Target, UPF0122 protein GX755_01120 from a Syntrophomonadaceae bacterium: MEKVSRMALLLDFYGGLLTDKQRRVFELYYDHNLSLGEIAEECRISRQAVHDLLKRSEKSLESYELRLGLLDKFQRNQRKIKEALNWLKTLPQDGQGVETIDRISNLLYEIMDVEDDSHRV

Starting binder, a nanobody (VHH), numbered sequentially: QVQLVESGGGLVQAGGSLRLSCAASGFTFNVWRMEWYRQAPGKEREGVASIGFTGHGTRYADSVKGRFTISRDNAKNTVYLQMNSLKPEDTAVYYCNVKDFDPNLRLTSYWGQGTQVTVSA

The site is largely helical, spanning target residues from Phe74 to the C-terminal tail and a few near the N-terminus. All structures and binding outcomes are computed, not measured. The starting binder has no reliably modelled pose.

## Variant 1: G52L+K99R

Benchmarked against the starting binder, G52L+K99R ranks higher for predicted binding. A defined pose appears, with CDR2 Leu52 against target Asp102 and CDR3 Arg99 near the like-charged target Arg120. Leucine adds packing surface that glycine lacks, but the two contributions cannot be separated. Both mutations are kept.

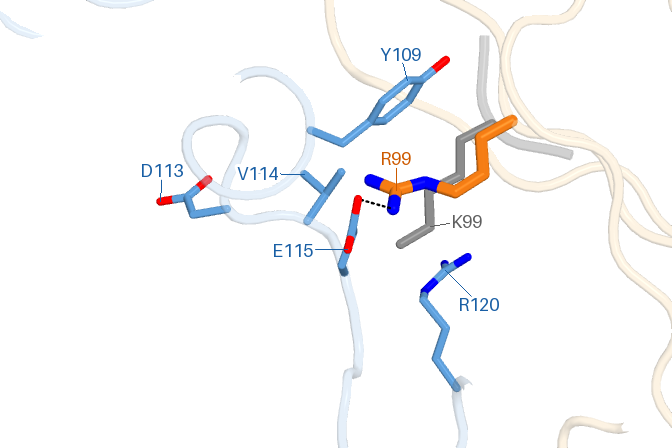
K99R near target Asp113 and Arg120, with the old side chain gray, the new one orange and target residues blue. These views use one predicted model apiece and draw its polar contacts as dashes; the text goes by what most predictions agree on, which may be fewer bonds.

## Variant 2: V31I

For predicted binding, V31I is beneficial. In CDR1, Val31 makes no consistent contact, whereas Ile31 rests against target Lys82, Leu85, Asn86 and Lys89. Its extra carbon probably helps it reach the leucine and the aliphatic lysine stems. Binder Trp32 also shifts from target Leu88 and Lys89 to Lys82 and Met112. Ile31 is carried forward.

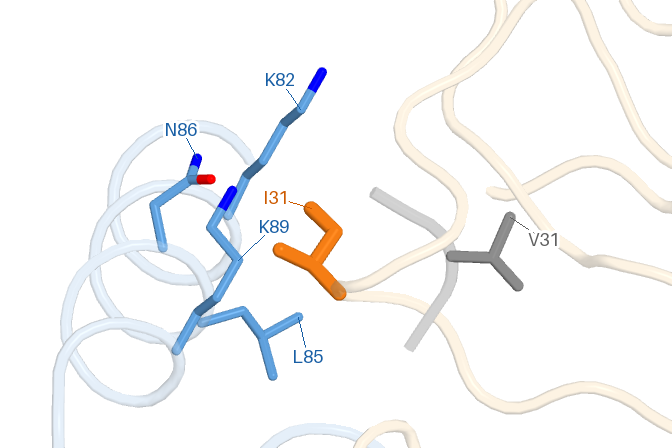
V31I with target Lys82, Leu85, Asn86 and Lys89, the old binder overlaid on the new pose.

## Variant 3: I31Y

With I31Y in place, the modelled target is engaged far worse than by the running best. Of the isoleucine's partners, Tyr31 retains only target Lys89, and binder Trp32 loses target Lys82 and Met112. The ring appears too bulky here, and Ile31 stays.

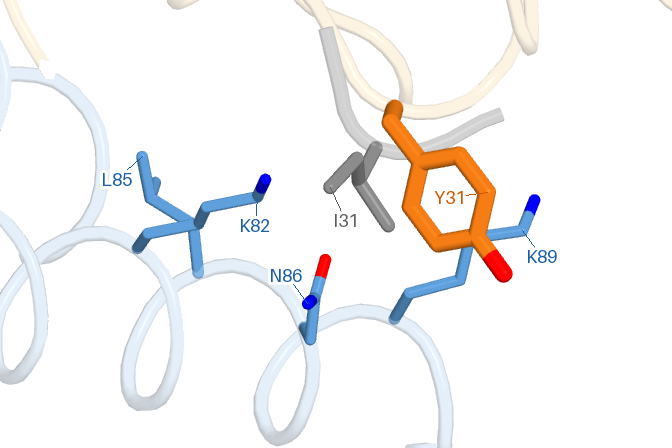
I31Y with target Lys82, Leu85, Asn86 and Lys89.

## Variant 4: D100E

If D100E is engineered into this binder, the target is expected to find it a tighter partner. CDR3 Asp100 has no persistent contact, and the longer Glu100 only grazes target Lys82. The gain may be indirect: the binder's Ile31 backbone now hydrogen-bonds to target Tyr109, while its Arg33 and Leu52 reach target Asn106. Glu100 is kept.

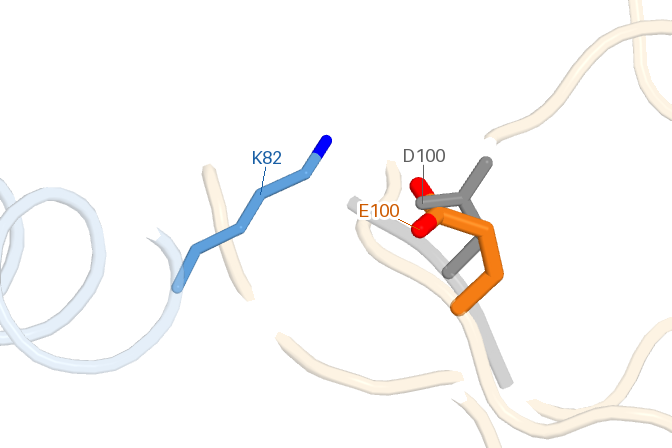
D100E with target Lys82.

## Variant 5: L105Y

The L105Y variant is predicted to be about as strong a binder as the running best. Both CDR3 side chains lie against target Gln75, Gln78 and Arg79, with a backbone hydrogen bond to Gln78. The ring seems to add nothing, and Leu105 stays.

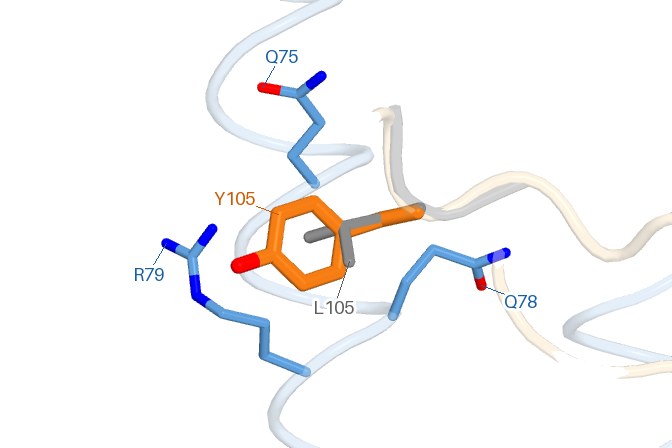
L105Y with target Gln75, Gln78 and Arg79.

## Variant 6: V48T

Against the running best, V48T ranks about equally for computed binding. Either framework residue merely brushes target Val121, so added polarity probably matters little. Val48 is retained.

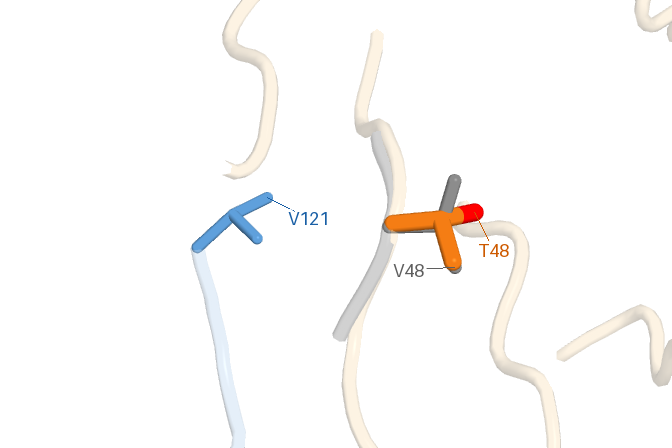
V48T with target Val121.

## Variant 7: I31W

For predicted binding, I31W is strongly detrimental. Trp31 keeps target Lys82 and Lys89 but loses Leu85, Asn86 and the backbone bond to Tyr109. As with tyrosine, binder Trp32 parts from target Lys82 and Met112, suggesting that a large ring unseats its neighbor. The mutation is dropped.

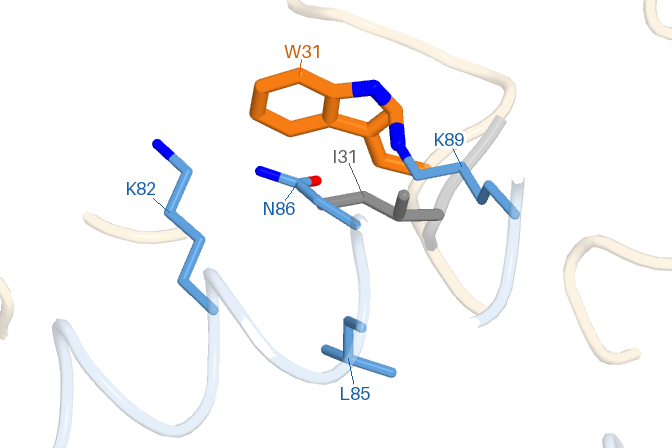
I31W with target Lys82, Leu85, Asn86 and Lys89.

## Variant 8: F53I+N104V

With F53I+N104V in place, predicted engagement is far worse, and no reliable pose remains. In the running best, CDR2 Phe53 covers target Leu88, Lys89, Gln93, Ile101 and Ser105, while CDR3 Asn104 touches target Leu9 and makes a backbone hydrogen bond to Gln75. Isoleucine may be too small for the ring's patch, though either mutation could be responsible. Neither is kept.

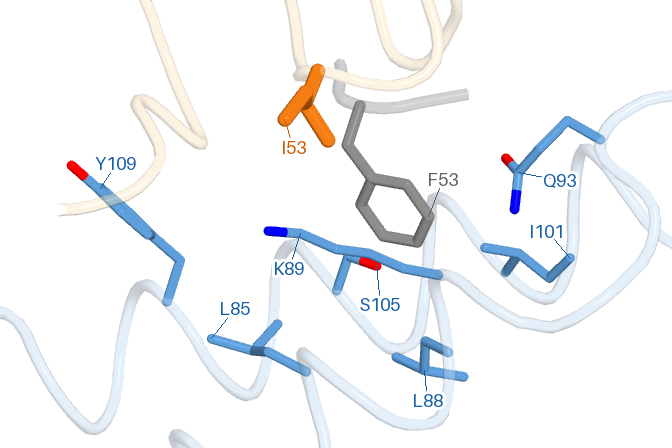
F53I with target Leu88, Lys89, Gln93, Ile101 and Ser105.

## Variant 9: L52Q+L105G

Given L52Q+L105G, the target is expected to find the binder a looser partner. Gln52 adds hydrogen bonds to target Asp102, Ser105 and Asn106, where leucine only packs. Gly105, however, gives up target Gln75 and Arg79 and scarcely reaches Gln78. That lost packing may outweigh the new bonds, and both leucines stay.

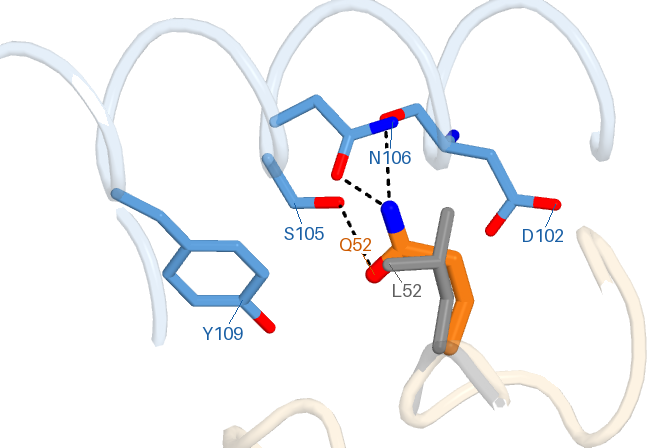
L52Q with target Asp102, Ser105, Asn106 and Tyr109.

## Variant 10: I31S+L107E

The I31S+L107E variant is by far the weaker predicted binder and has no dependable pose. Serine removes most of the nonpolar surface of Ile31. Glutamate puts a negative charge where CDR3 Leu107 meets target Met112 and the acidic Asp113. Either could explain the loss, and neither is kept.

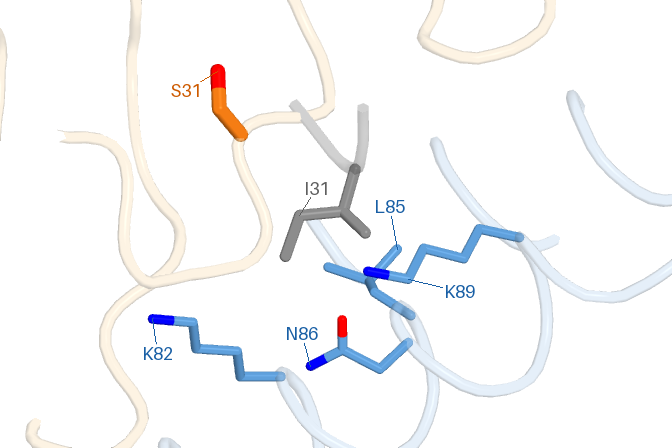
I31S with target Lys82, Leu85, Asn86 and Lys89, the variant overlaid on the earlier pose.

## Variant 11: T28L+N30M

Relative to the running best, T28L+N30M ranks lower for predicted binding. In CDR1, Leu28 skims target Asn86 and Lys89 just as threonine does, while Met30 cannot replace the asparagine's hydrogen bond to Lys89. Binder Ile31 also loses its bond to target Tyr109. Greater hydrophobicity seems unrewarded at this edge, and the pair is dropped.

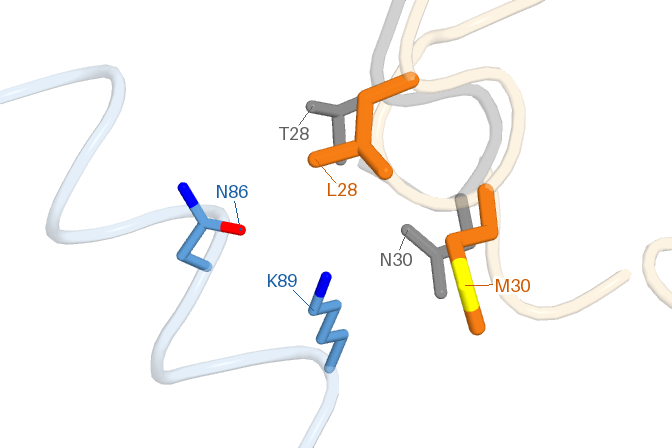
T28L+N30M with target Asn86 and Lys89.

## Variant 12: F101W+L105F

For modelled binding, F101W+L105F is detrimental. CDR3 Trp101 meets target Gln78, Lys82 and Met112, as phenylalanine does, but Phe105 loses target Gln75 and the backbone bond to Gln78. Binder Ile31 and Trp32 both leave target Lys82, perhaps crowded by the larger ring at 101. The running best stands.

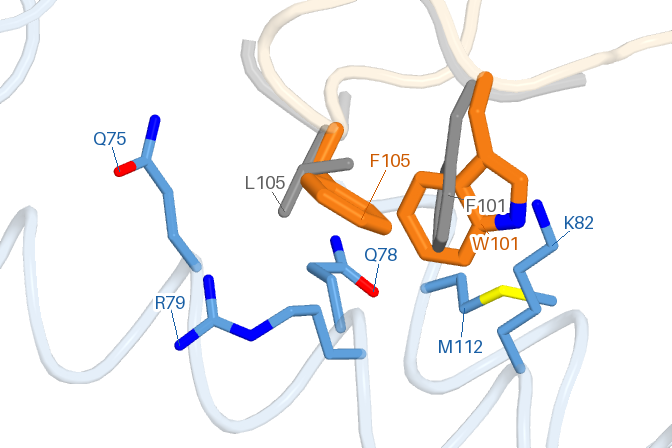
F101W+L105F with target Gln75, Gln78, Arg79, Lys82 and Met112.

## Variant 13: G47V+L105R

With G47V+L105R in place, the target is predicted to be engaged worse than by the running best. Framework Val47 loses the glycine's main-chain hydrogen bond to target His119. Arg105 leaves target Gln75, Gln78 and Arg79, possibly repelled by the last, and only grazes Leu9. A new salt bridge from binder Arg99 to target Asp116 does not compensate, and the pair is dropped.

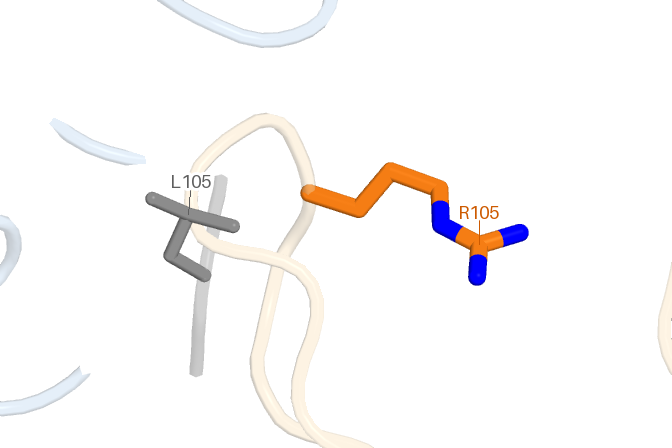
L105R, the old binder overlaid on the new pose, with no target residue near enough to draw.

## Variant 14: G47T+F101Q

If G47T+F101Q is introduced, the target is expected to find a tighter partner. Thr47 also forfeits the bond to target His119. Gln101 preserves the phenylalanine's packing on target Gln78, Lys82 and Met112, and its amide adds hydrogen bonds to Gln78, including the backbone. Binder Arg106 gains a salt bridge to target Asp116 and bonds to the backbone of Asp116 and His119. These polar contacts plausibly explain the gain, though neither mutation is isolated. Both are kept.

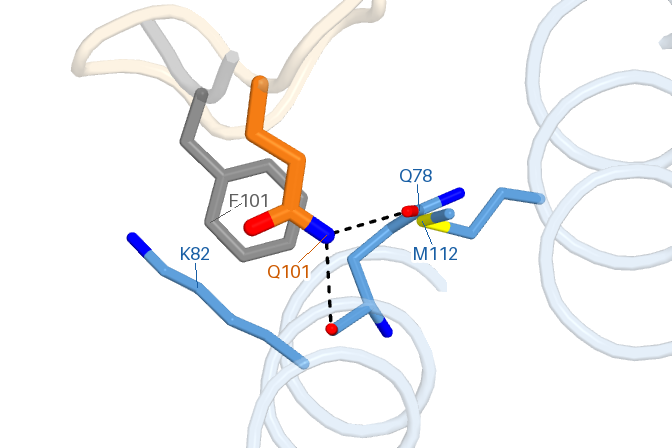
F101Q with target Gln78, Lys82 and Met112.

## Variant 15: L107I

Built from the running best, the L107I variant is a much weaker binder in the model. Ile107 still touches target Met112 and Asp116 but loses Asp113 and the leucine's backbone bonds to Asp116 and Arg120. CDR1 and CDR2 lose contacts too. Branching next to the backbone may distort the loop, and Leu107 stays.

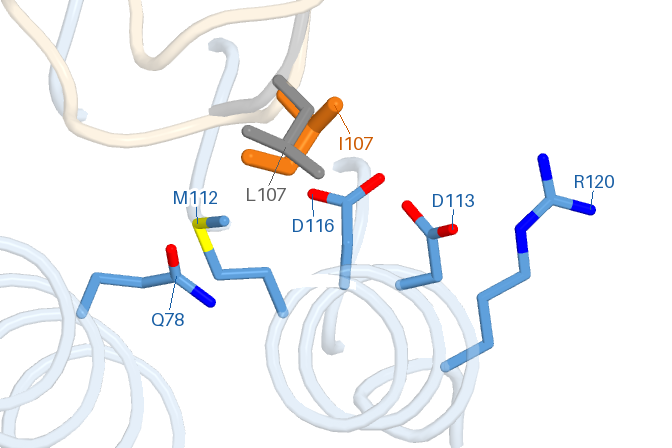
L107I with target Met112, Asp113, Asp116 and Arg120.

## Variant 16: I31V+L52G

Benchmarked against the running best, I31V+L52G ranks far lower for predicted binding, with no settled pose. These reversions shorten the side chain against target Leu85 and remove the one against target Asp102 and Asn106. The other retained mutations apparently cannot make up for this, and Ile31 and Leu52 stay.

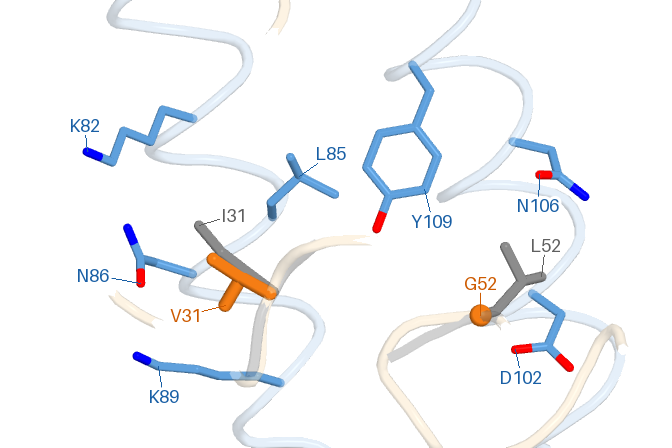
I31V+L52G with target Lys82, Leu85, Lys89, Asp102 and Asn106, the variant overlaid on the earlier pose.

## Variant 17: L105G

For predicted binding, L105G is severely detrimental, leaving no reliable pose. Glycine removes the side chain lying on target Gln75, Gln78 and Arg79 and may loosen CDR3. This supports lost packing as a cause in variant 9. Leu105 is retained.

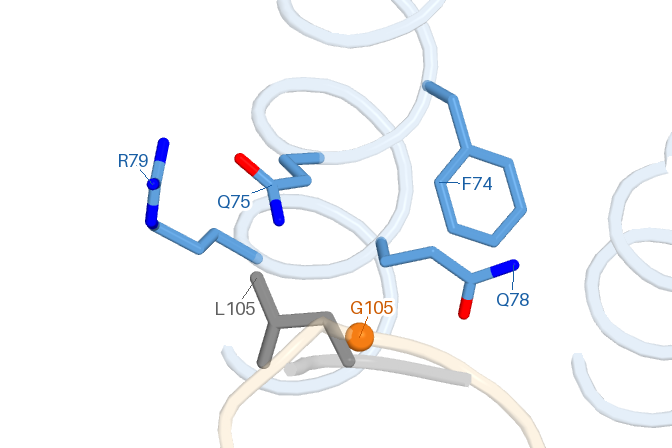
L105G with target Phe74, Gln75, Gln78 and Arg79, the variant overlaid on the earlier pose.

## Variant 18: I31A+N104L

With I31A+N104L in place, modelled engagement is far worse. Ala31 keeps the backbone bond to target Tyr109 but none of the isoleucine's packing. Leu104 still meets target Leu9 but loses the bond to Gln75, and binder Arg106 loses target Asp116. Both mutations may contribute, and neither is kept.

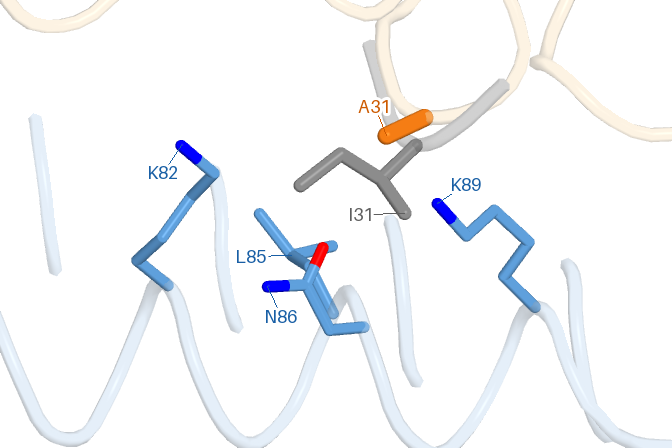
I31A with target Lys82, Leu85, Asn86 and Lys89.

## Overall best

Variant 14, carrying V31I+G47T+G52L+K99R+D100E+F101Q, is the best design. Its predicted binding far exceeds that of the starting binder, and its interface is modelled with confidence.

Final sequence: QVQLVESGGGLVQAGGSLRLSCAASGFTFNIWRMEWYRQAPGKERETVASILFTGHGTRYADSVKGRFTISRDNAKNTVYLQMNSLKPEDTAVYYCNVREQDPNLRLTSYWGQGTQVTVSA

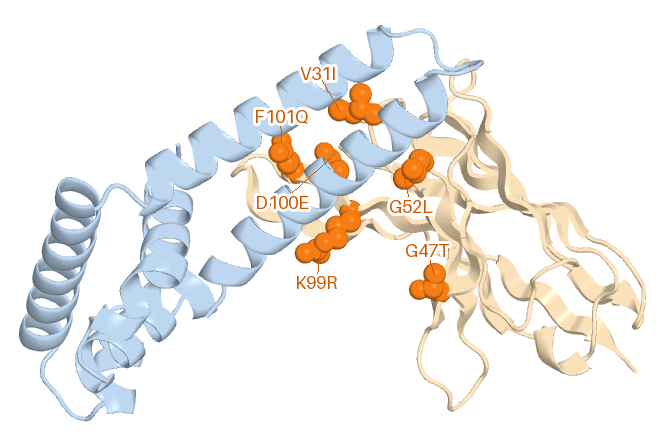
The final complex, target pale blue and binder pale orange, with side chains that differ from the start as orange spheres.

## What the target wants

The predictions favor closely fitted nonpolar side chains at several binder positions. Position 31 prefers isoleucine against target Lys82, Leu85, Asn86 and Lys89, with Trp32 beside it on target Leu85, Tyr109 and Met112. Position 105 needs bulk against target Gln75, Gln78 and Arg79, supplied by leucine or, in an earlier background, tyrosine. Position 107 prefers leucine by target Met112. In CDR2, Leu52 packs on target Asp102 and Asn106, and Phe53 on target Leu88 and Ile101, though neither is tested alone.

Polar CDR3 residues complete the modelled interface. Gln101 and the Asn104 backbone bond to target Gln78 and Gln75, respectively. Arg99 pairs with target Asp113 and Arg106 with target Asp12 and Asp116, although both lie near target Arg120. Glutamate is favored over aspartate at binder position 100.

The predictions argue against aromatic rings or valine at 31, glycine at 105 and isoleucine at 107. From paired mutations only, they also caution against alanine or serine at 31, glycine at 52, isoleucine at 53, nonpolar replacements for Asn30 or Asn104, arginine at 105 and glutamate at 107.